# Mutations in a nanobody designed against a putative antitoxin

The target is the putative toxin-antitoxin system antitoxin component, TIGR02293 family, from Rhodospirillales.

Target sequence: MQDVWSEALRHLGGPTAAGPGGVAEAVRRGLPHDAVDRLERDGFTAAELDRLVLPARTYRHRRQRDEALTPAESERALRVAMIAALAEDTFGTAEKAHRWLRRPLARFDGRTPLDMLDTEIGGRAVEDLLHAIGHGLLA

Starting nanobody, numbered sequentially along the chain: QVQLQESGGGLVQPGGSLRLSCAASGSISSFTLVGWYRQPPGKQREWVATINSAGYTNYADSVKGRFAISRDNAKNTVYLQMNDLKPEDTAVYYCNALSVDEDSWGQGTQVTVSS

In silico complex, binder last:
């Protein structure tokens, strides 16, 4: 798989990056605040993004002052975009991906894959599951 | 919702073998991932093996080389061949079938490895 993180970065309005070093550098500089609007256009609700990326009040301040997201906010935005892209590749359409992301799963103790993205470890678990479904490389 | 029924559990001595079956009430070809999980006594449920719709398999490190998952779409059945069984393999084994719209689990079958 070509670098899913680089594709997610570009999708969120970040620079074209070669490899993990380039993605890390872009995150360190911070993504444009427009990244949040791009995620909304992908079909994530404001309530979901408030929980997963940054509070809505904080986003208003970023937008009003034309400020980039912090590195932490940028990483969280990038994680959402990466998982959504991987889910779309796995299930074939964005519609199926977004439906699955909101399905409570017993393996997650009734949480949805989207709910799991509030932590790095949860994001890893979702990524591993998607790989097991699509490629069988990790479980 | 598809119904899953495990069978093939039982009591076996260390070093022995068992083959578990998971029969589905409907087509398993529509499920993107089918697998086996187990819950040892007093522990949380843990992943054992999965097989995706293309037949690609994955295994937990603790069972690699000893267990083999397979599927027979014509019979709507998934199998877990367990060889060289050890006391730590003692658990209730559950079958799971996952699709975009479904996360189905069986009722479990007991495997006990004891001398």
């Amino acid at each position: 798989m070509q670098d899913v993180w680089s594709e997610a970065l570009r999708h969120l309005g970040g620079p074209t990056a070669a490899g993990p070093g380039g993605v890390a550098e872009a995150v360190r500089r911070g993504l444009p605040h427009d990244a949040v609007d791009r995620l909304e256009r992908d079909g994530f609700t404001a309530a979901e993004l408030d929980r997963l990326v940054l509070p809505a009040r904080t986003y208003r301040h970023r937008r009003q002052r034309d400020e980039a997201l912090t590195p932490a906010e940028s990483e969280r935005a990038l994680r959402v975009a990466m998982i959504a892209a991987l889910a779309e590749d796995t299930f074939g359409t964005a519609e199926k991906a977004h439906r699955w992301l909101r399905r409570p799963l017993a393996r997650f103790d009734g949480r949805t894959p989207l709910d799991m993205l509030d932590t790095e470890i949860g994001g890893r678990a979702v990524e591993d599951l998607l790989h097991a479904i699509g490629h069988g490389l990790l479980a | 919702q598809v119904q899953l029924q495990e069978s093939g559990g039982g009591l076996v001595q260390p070093g022995g073998s068992l083959r578990l079956s998971c029969a589905a009430s409907g087509s398993i070809s529509s499920f993107t991932l089918v697998g086996w999980y187990r819950q040892p006594p007093g522990k949380q449920r843990e992943w054992v093996a999965t097989i995706n719709s293309a037949g690609y398999t994955n295994y937990a490190d603790s069972v690699k080389g000893r267990f083999a998952i397979s599927r027979d779409n014509a019979k709507n059945t998934v199998y877990l061949q367990m060889n060289d069984l050890k006391p730590e393999d003692t658990a209730v084994y559950y079958c799971n079938a996952l699709s975009v719209d479904e996360d189905s689990w069986g009722q479990g079958t007991q495997v006990t490895v004891s001398s």

All structures and binding outcomes are computational estimates, and none has been measured.

## 1. Position 58

Carrying threonine in place of Asn58, the binder is predicted to bind better than the starting design. In CDR2, Asn58 grazes target residues Gly136 to Ala139, whereas threonine grazes Ala132.

The gain may be indirect: binder Asn52 adds hydrogen bonds to the target backbone at Ala132 and His135, and binder Ala54 settles against target Gly136. Meanwhile, binder Tyr37 and Asn96 lose hydrogen bonds to target Arg107, and binder Leu98 leaves target Leu129. This mutant becomes the working design.

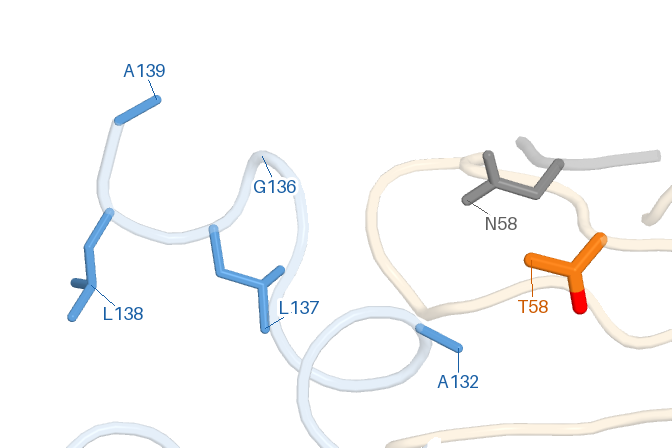
Threonine (orange) in place of Asn58 (gray), with target Ala132 and Gly136 to Ala139 in blue. Only one of the repeated predictions is pictured each time, with dashes for its possible hydrogen bonds; the text follows the consensus of the predictions, so the two can differ.

## 2. Positions 33 and 100

Valine in place of Leu33 and alanine in place of Val100 produce far weaker predicted binding. In the working design, Leu33 of CDR1 rests on target Ile133, and Val100 of CDR3 on target Phe91 and Lys96. Shorter side chains may fail to reach these helical residues, but the mutant cannot be placed reliably on the target. Neither mutation is kept.

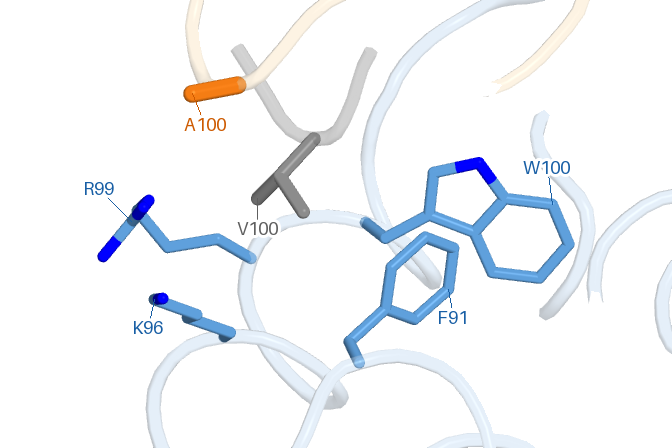
Alanine in place of Val100, superposed on the earlier pose, near target Phe91 and Lys96.

## 3. Positions 32 and 102

With isoleucine in place of Thr32 and lysine in place of Glu102, the binder is predicted to outperform the working design. Ile32 in CDR1 retains threonine's contact with target Ile133 and also reaches Phe91, as suits a larger nonpolar side chain. Binder residue 102 only brushes target Arg103 with either charge.

Elsewhere, binder Tyr37 gains packing against target Ala106 and a hydrogen bond to the Arg107 backbone, while the backbone of binder Ser99 bonds to target Arg103. Both mutations are carried forward, their separate contributions unresolved.

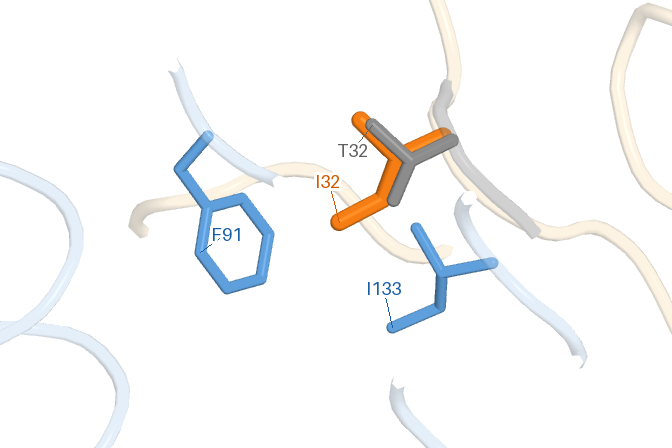
Isoleucine in place of Thr32, beside target Phe91 and Ile133.

## 4. Positions 52 and 102

For tyrosine in place of Asn52 and threonine in place of Lys102, the computed verdict is greatly worsened binding. Binder Asn52 hydrogen-bonds to the target backbone at Ala132, Ile133 and His135, whereas binder Lys102 scarcely meets the target. A bulky ring probably cannot reproduce the small amide's bonds, although no dependable model of the complex confirms this. Both mutations are dropped.

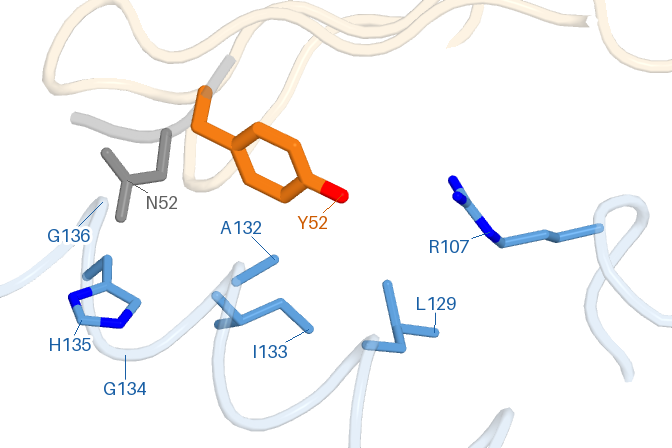
Tyrosine in place of Asn52, with target Arg107, Leu129 and Ala132 to Gly136.

## 5. Positions 33 and 101

Asparagine in place of both Leu33 and Asp101 reads as a large loss in predicted affinity. The first mutation puts a polar group where leucine covers target Ile133, and the second removes the charge that pairs with target Arg99. Either could account for the loss. The mutant's binding geometry is uncertain, and the working design stands.

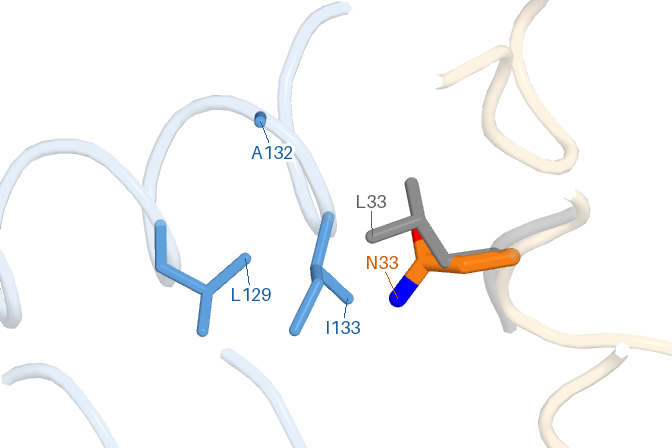
Asparagine in place of Leu33, overlaid on the earlier pose, near target Leu129, Ala132 and Ile133.

## 6. Positions 56 and 58

The net prediction for glutamine in place of Tyr56 and serine in place of Thr58 is much poorer binding. Binder Tyr56 lies against target Ala132 and His135, while binder Thr58 makes only marginal contact. Loss of the aromatic surface is a plausible cause, but the mutant has no trustworthy pose in which to check this. It is set aside.

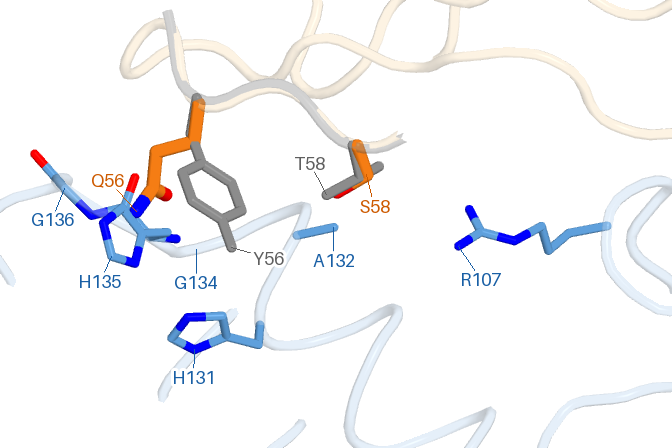
Glutamine in place of Tyr56 and serine in place of Thr58, superposed on the earlier pose, near target Ala132 and His135.

## 7. Position 50

Carrying serine in place of Thr50, the binder is expected to bind better than the working design. This CDR2 mutation removes a methyl group and keeps the hydroxyl. Both residues only skim target Arg107 in this comparison, so the contacts do not explain the gain. Ser50 is adopted.

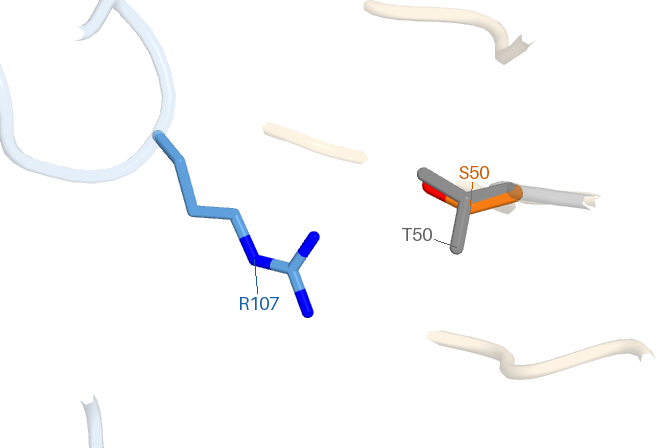
Serine in place of Thr50, beside target Arg107.

## 8. Positions 99 and 103

Arginine in place of Ser99 and glycine in place of Asp103 produce far weaker modelled binding. Both original CDR3 residues engage target Arg103, serine through its backbone and aspartate through a salt bridge. Adding a positive charge while removing a negative one may repel that arginine, though the new contacts cannot be assigned with confidence. Neither mutation is retained.

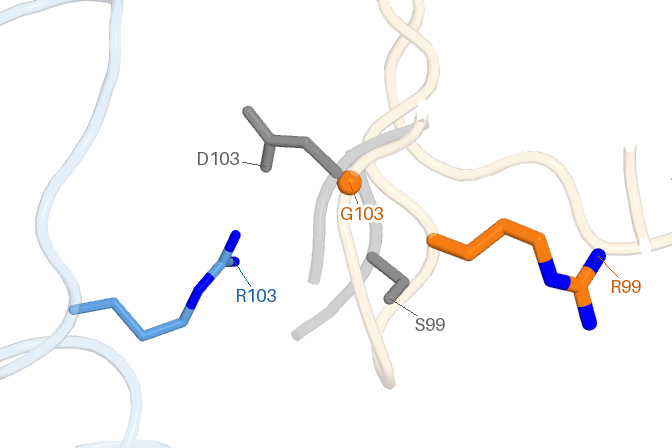
Arginine in place of Ser99 and glycine in place of Asp103, overlaid on the earlier pose, with target Arg103.

## 9. Position 50

With alanine in place of Ser50, the binder is predicted to match the working design. Serine's faint contact with target Arg107 disappears, and alanine finds no consistent partner, suggesting that the hydroxyl contributes little. Ser50 stays.

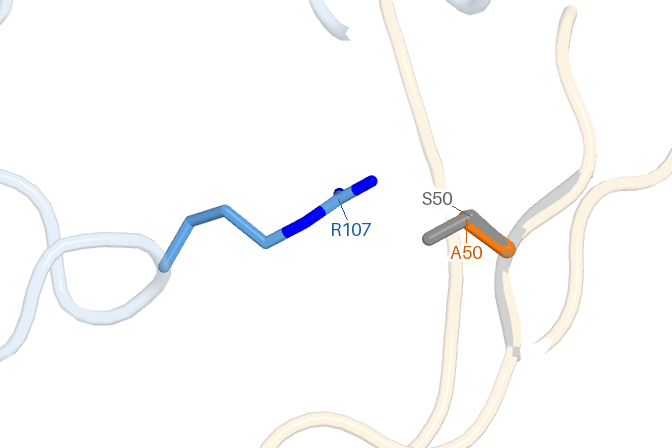
Alanine in place of Ser50, near target Arg107.

## 10. Positions 98 and 100

For glutamate in place of Leu98 and isoleucine in place of Val100, the computed verdict is improved binding. Leu98 hardly engages the target, whereas glutamate forms a salt bridge with target Arg103. Isoleucine keeps valine's packing against target Phe91 and Lys96 and extends it to Arg99 and Trp100.

Binder residue 100 retains its backbone hydrogen bond to target Arg103, although binder Asp101 loses its own. Charge pairing and fuller packing may both help, and both mutations enter the working design.

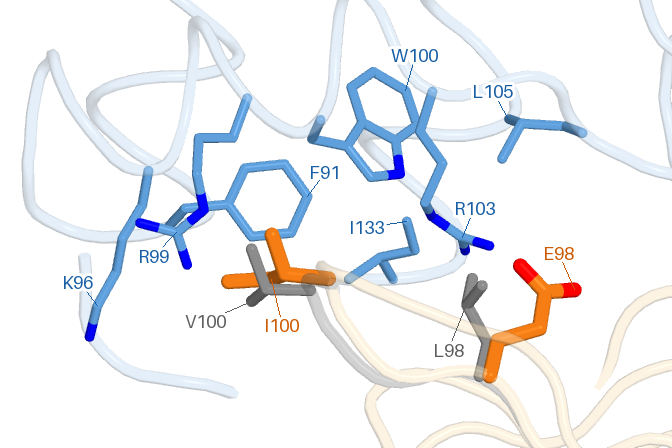
Glutamate in place of Leu98 and isoleucine in place of Val100, with target Phe91, Lys96, Arg99, Trp100 and Arg103.

## 11. Positions 54 and 56

Glycine in place of Ala54 and phenylalanine in place of Tyr56 make no real difference to predicted affinity. Glycine gives up alanine's packing against target Gly136 and merely grazes Leu137. Phenylalanine preserves the contacts with target Ala132 and His135, implying that the ring matters more than its hydroxyl. The working design is unchanged.

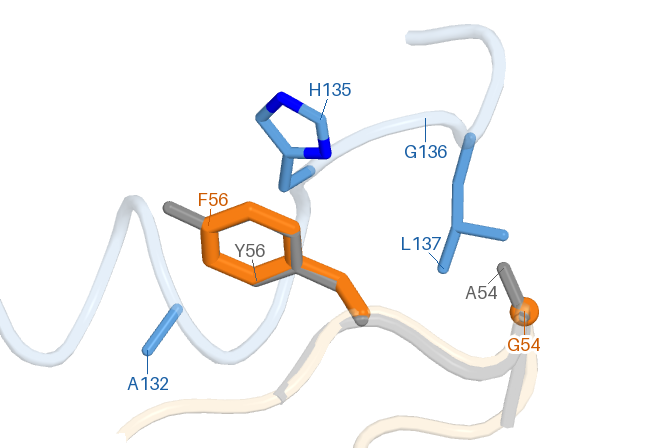
Glycine in place of Ala54 and phenylalanine in place of Tyr56, with target Ala132 and His135 to Leu137.

## 12. Position 100

The net prediction for serine in place of Ile100 is poorer binding. The backbone hydrogen bond to target Arg103 survives, but packing against target Phe91, Lys96, Arg99 and Trp100 vanishes. Binder Asp101 also loses its salt bridge to target Arg99. A small polar residue appears ill suited to this surface of aromatic rings and long side chains, and Ile100 is retained.

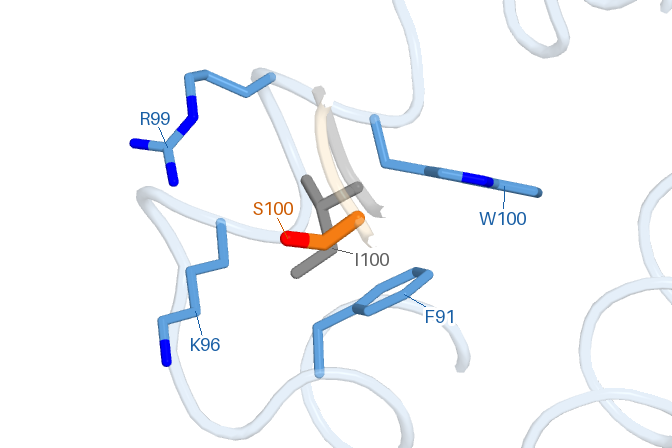
Serine in place of Ile100, near target Phe91, Lys96, Arg99 and Trp100.

## 13. Positions 56 and 101

Carrying threonine in place of Tyr56 and glycine in place of Asp101, the binder is predicted to bind far worse than the working design. Threonine loses the ring's contacts with target Ala132 and His135, and glycine cannot form the salt bridge to target Arg99.

Binder Asn52 also loses its bond to target His135, and binder Ala54 its contact with target Gly136, hinting that the ring helps seat CDR2. The mutant is discarded.

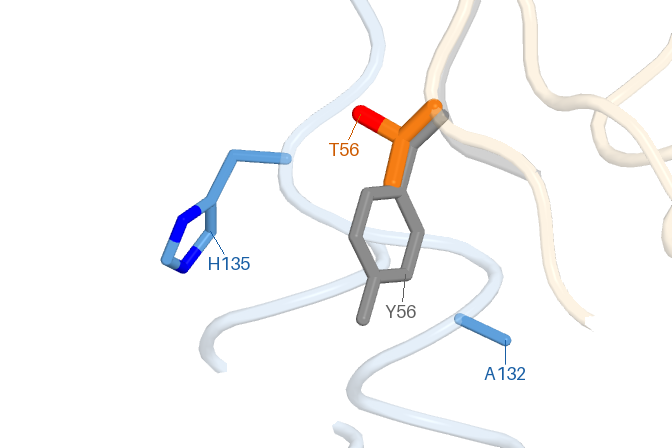
Threonine in place of Tyr56, near target Ala132 and His135.

## 14. Position 52

Aspartate in place of Asn52 produces far weaker predicted binding. The residues are similar in size, but aspartate is charged and lacks the amide's hydrogen-bond donor. The target backbone at Ala132, Ile133 and His135 probably needs that donor, although the mutant yields no reliable bound structure. Asn52 stays.

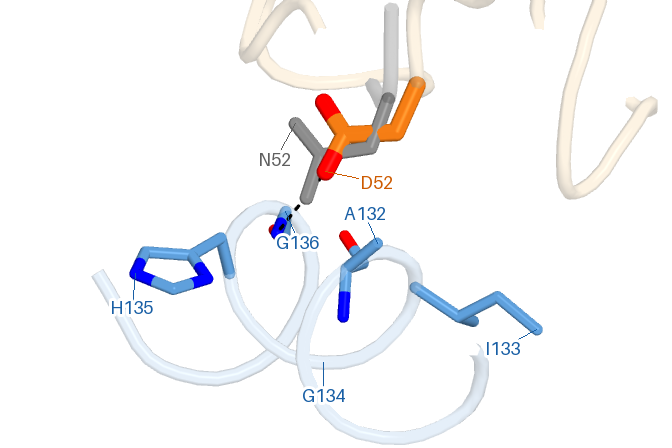
Aspartate in place of Asn52, with target Ala132 to Gly136.

## 15. Positions 33 and 52

With aspartate in place of Leu33 and tyrosine in place of Asn52, the binder is predicted to fall far short of the working design. Aspartate loses leucine's contact with target Ile133. Tyrosine hydrogen-bonds to target Arg107 and lies against Leu129, Ala132 and Ile133, but forfeits asparagine's bonds to the target backbone.

Binder Lys102 gains a backbone bond to target Arg103, while binder Ile100 leaves target Trp100. The new contacts apparently do not compensate for those lost, and neither mutation is kept.

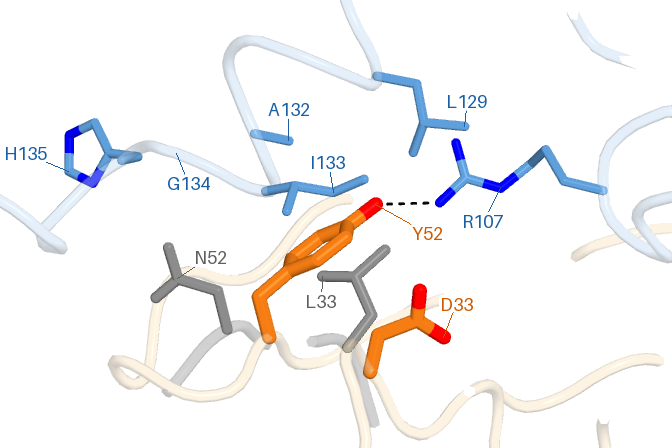
Aspartate in place of Leu33 and tyrosine in place of Asn52, with target Arg107, Leu129, Ala132 and Ile133.

## 16. Position 101

For glutamate in place of Asp101, the computed verdict is steady binding. Either acid forms the salt bridge with target Arg99, so charge seems more important here than length. The working design keeps Asp101.

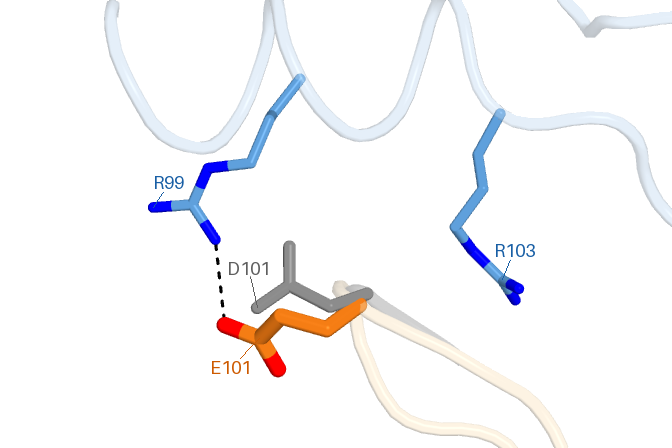
Glutamate in place of Asp101, near target Arg99 and Arg103.

## 17. Positions 53 and 103

Valine in place of Ser53 and glycine in place of Asp103 leave predicted affinity about the same. Valine rests against target Leu137, which serine only brushes, while glycine loses the salt bridge to target Arg103. The effects may cancel, or binder Glu98 may make this acid dispensable. Neither mutation is adopted.

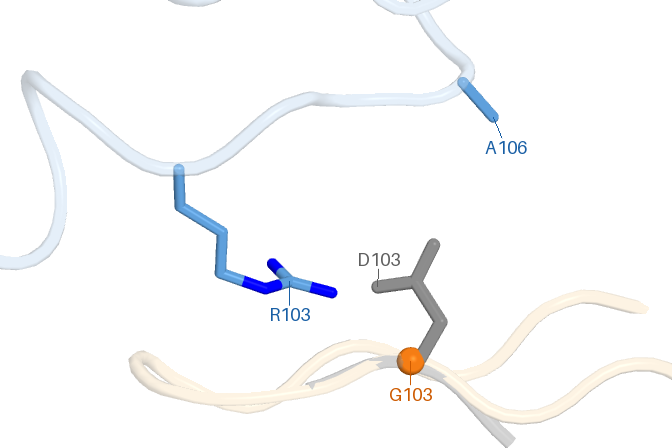
Glycine in place of Asp103, near target Arg103 and Ala106.

## Final design and target preferences

The best design carries Ile32, Ser50, Thr58, Glu98, Ile100 and Lys102, and is predicted to bind far better than the starting nanobody, with a confidently modelled interface.

Final sequence: QVQLQESGGGLVQPGGSLRLSCAASGSISSFILVGWYRQPPGKQREWVASINSAGYTTYADSVKGRFAISRDNAKNTVYLQMNDLKPEDTAVYYCNAESIDKDSWGQGTQVTVSS

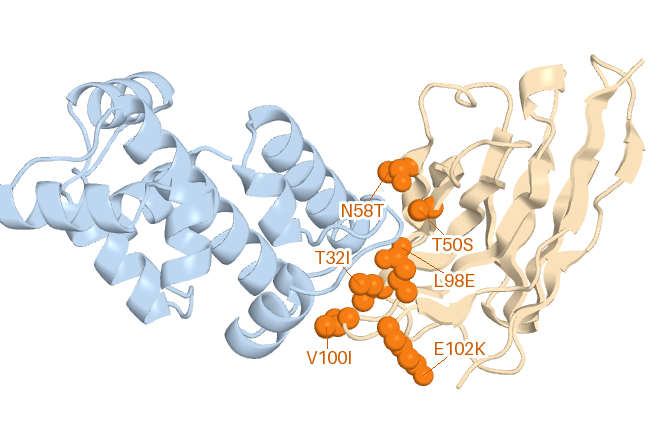
The final complex, with the target pale blue, the binder pale orange and the mutated side chains as orange spheres.

The predictions favor sizeable aliphatic side chains at binder positions 32, 33 and 100, covering the target helices around Phe91, Trp100 and Ile133. In CDR2, they favor asparagine at 52 for bonding to the target backbone and an aromatic ring at 56 against target Ala132 and His135, along with threonine at 58 and serine or alanine at 50.

In CDR3, they favor acids at 98 and 101, facing target Arg103 and Arg99 respectively, while binder Asp103 appears more replaceable. The framework aromatics Tyr37, Trp47 and Trp105 cover the target loop at Ala106 and Arg107, though no mutant tests them.

The predictions argue against replacing binder Asn52 with aspartate or tyrosine and against shrinking residue 100. On the less direct evidence of paired mutations, they also disfavor a shorter or polar residue at 33, loss of the ring at 56, a positive charge at 99 and loss of the negative charge at 101.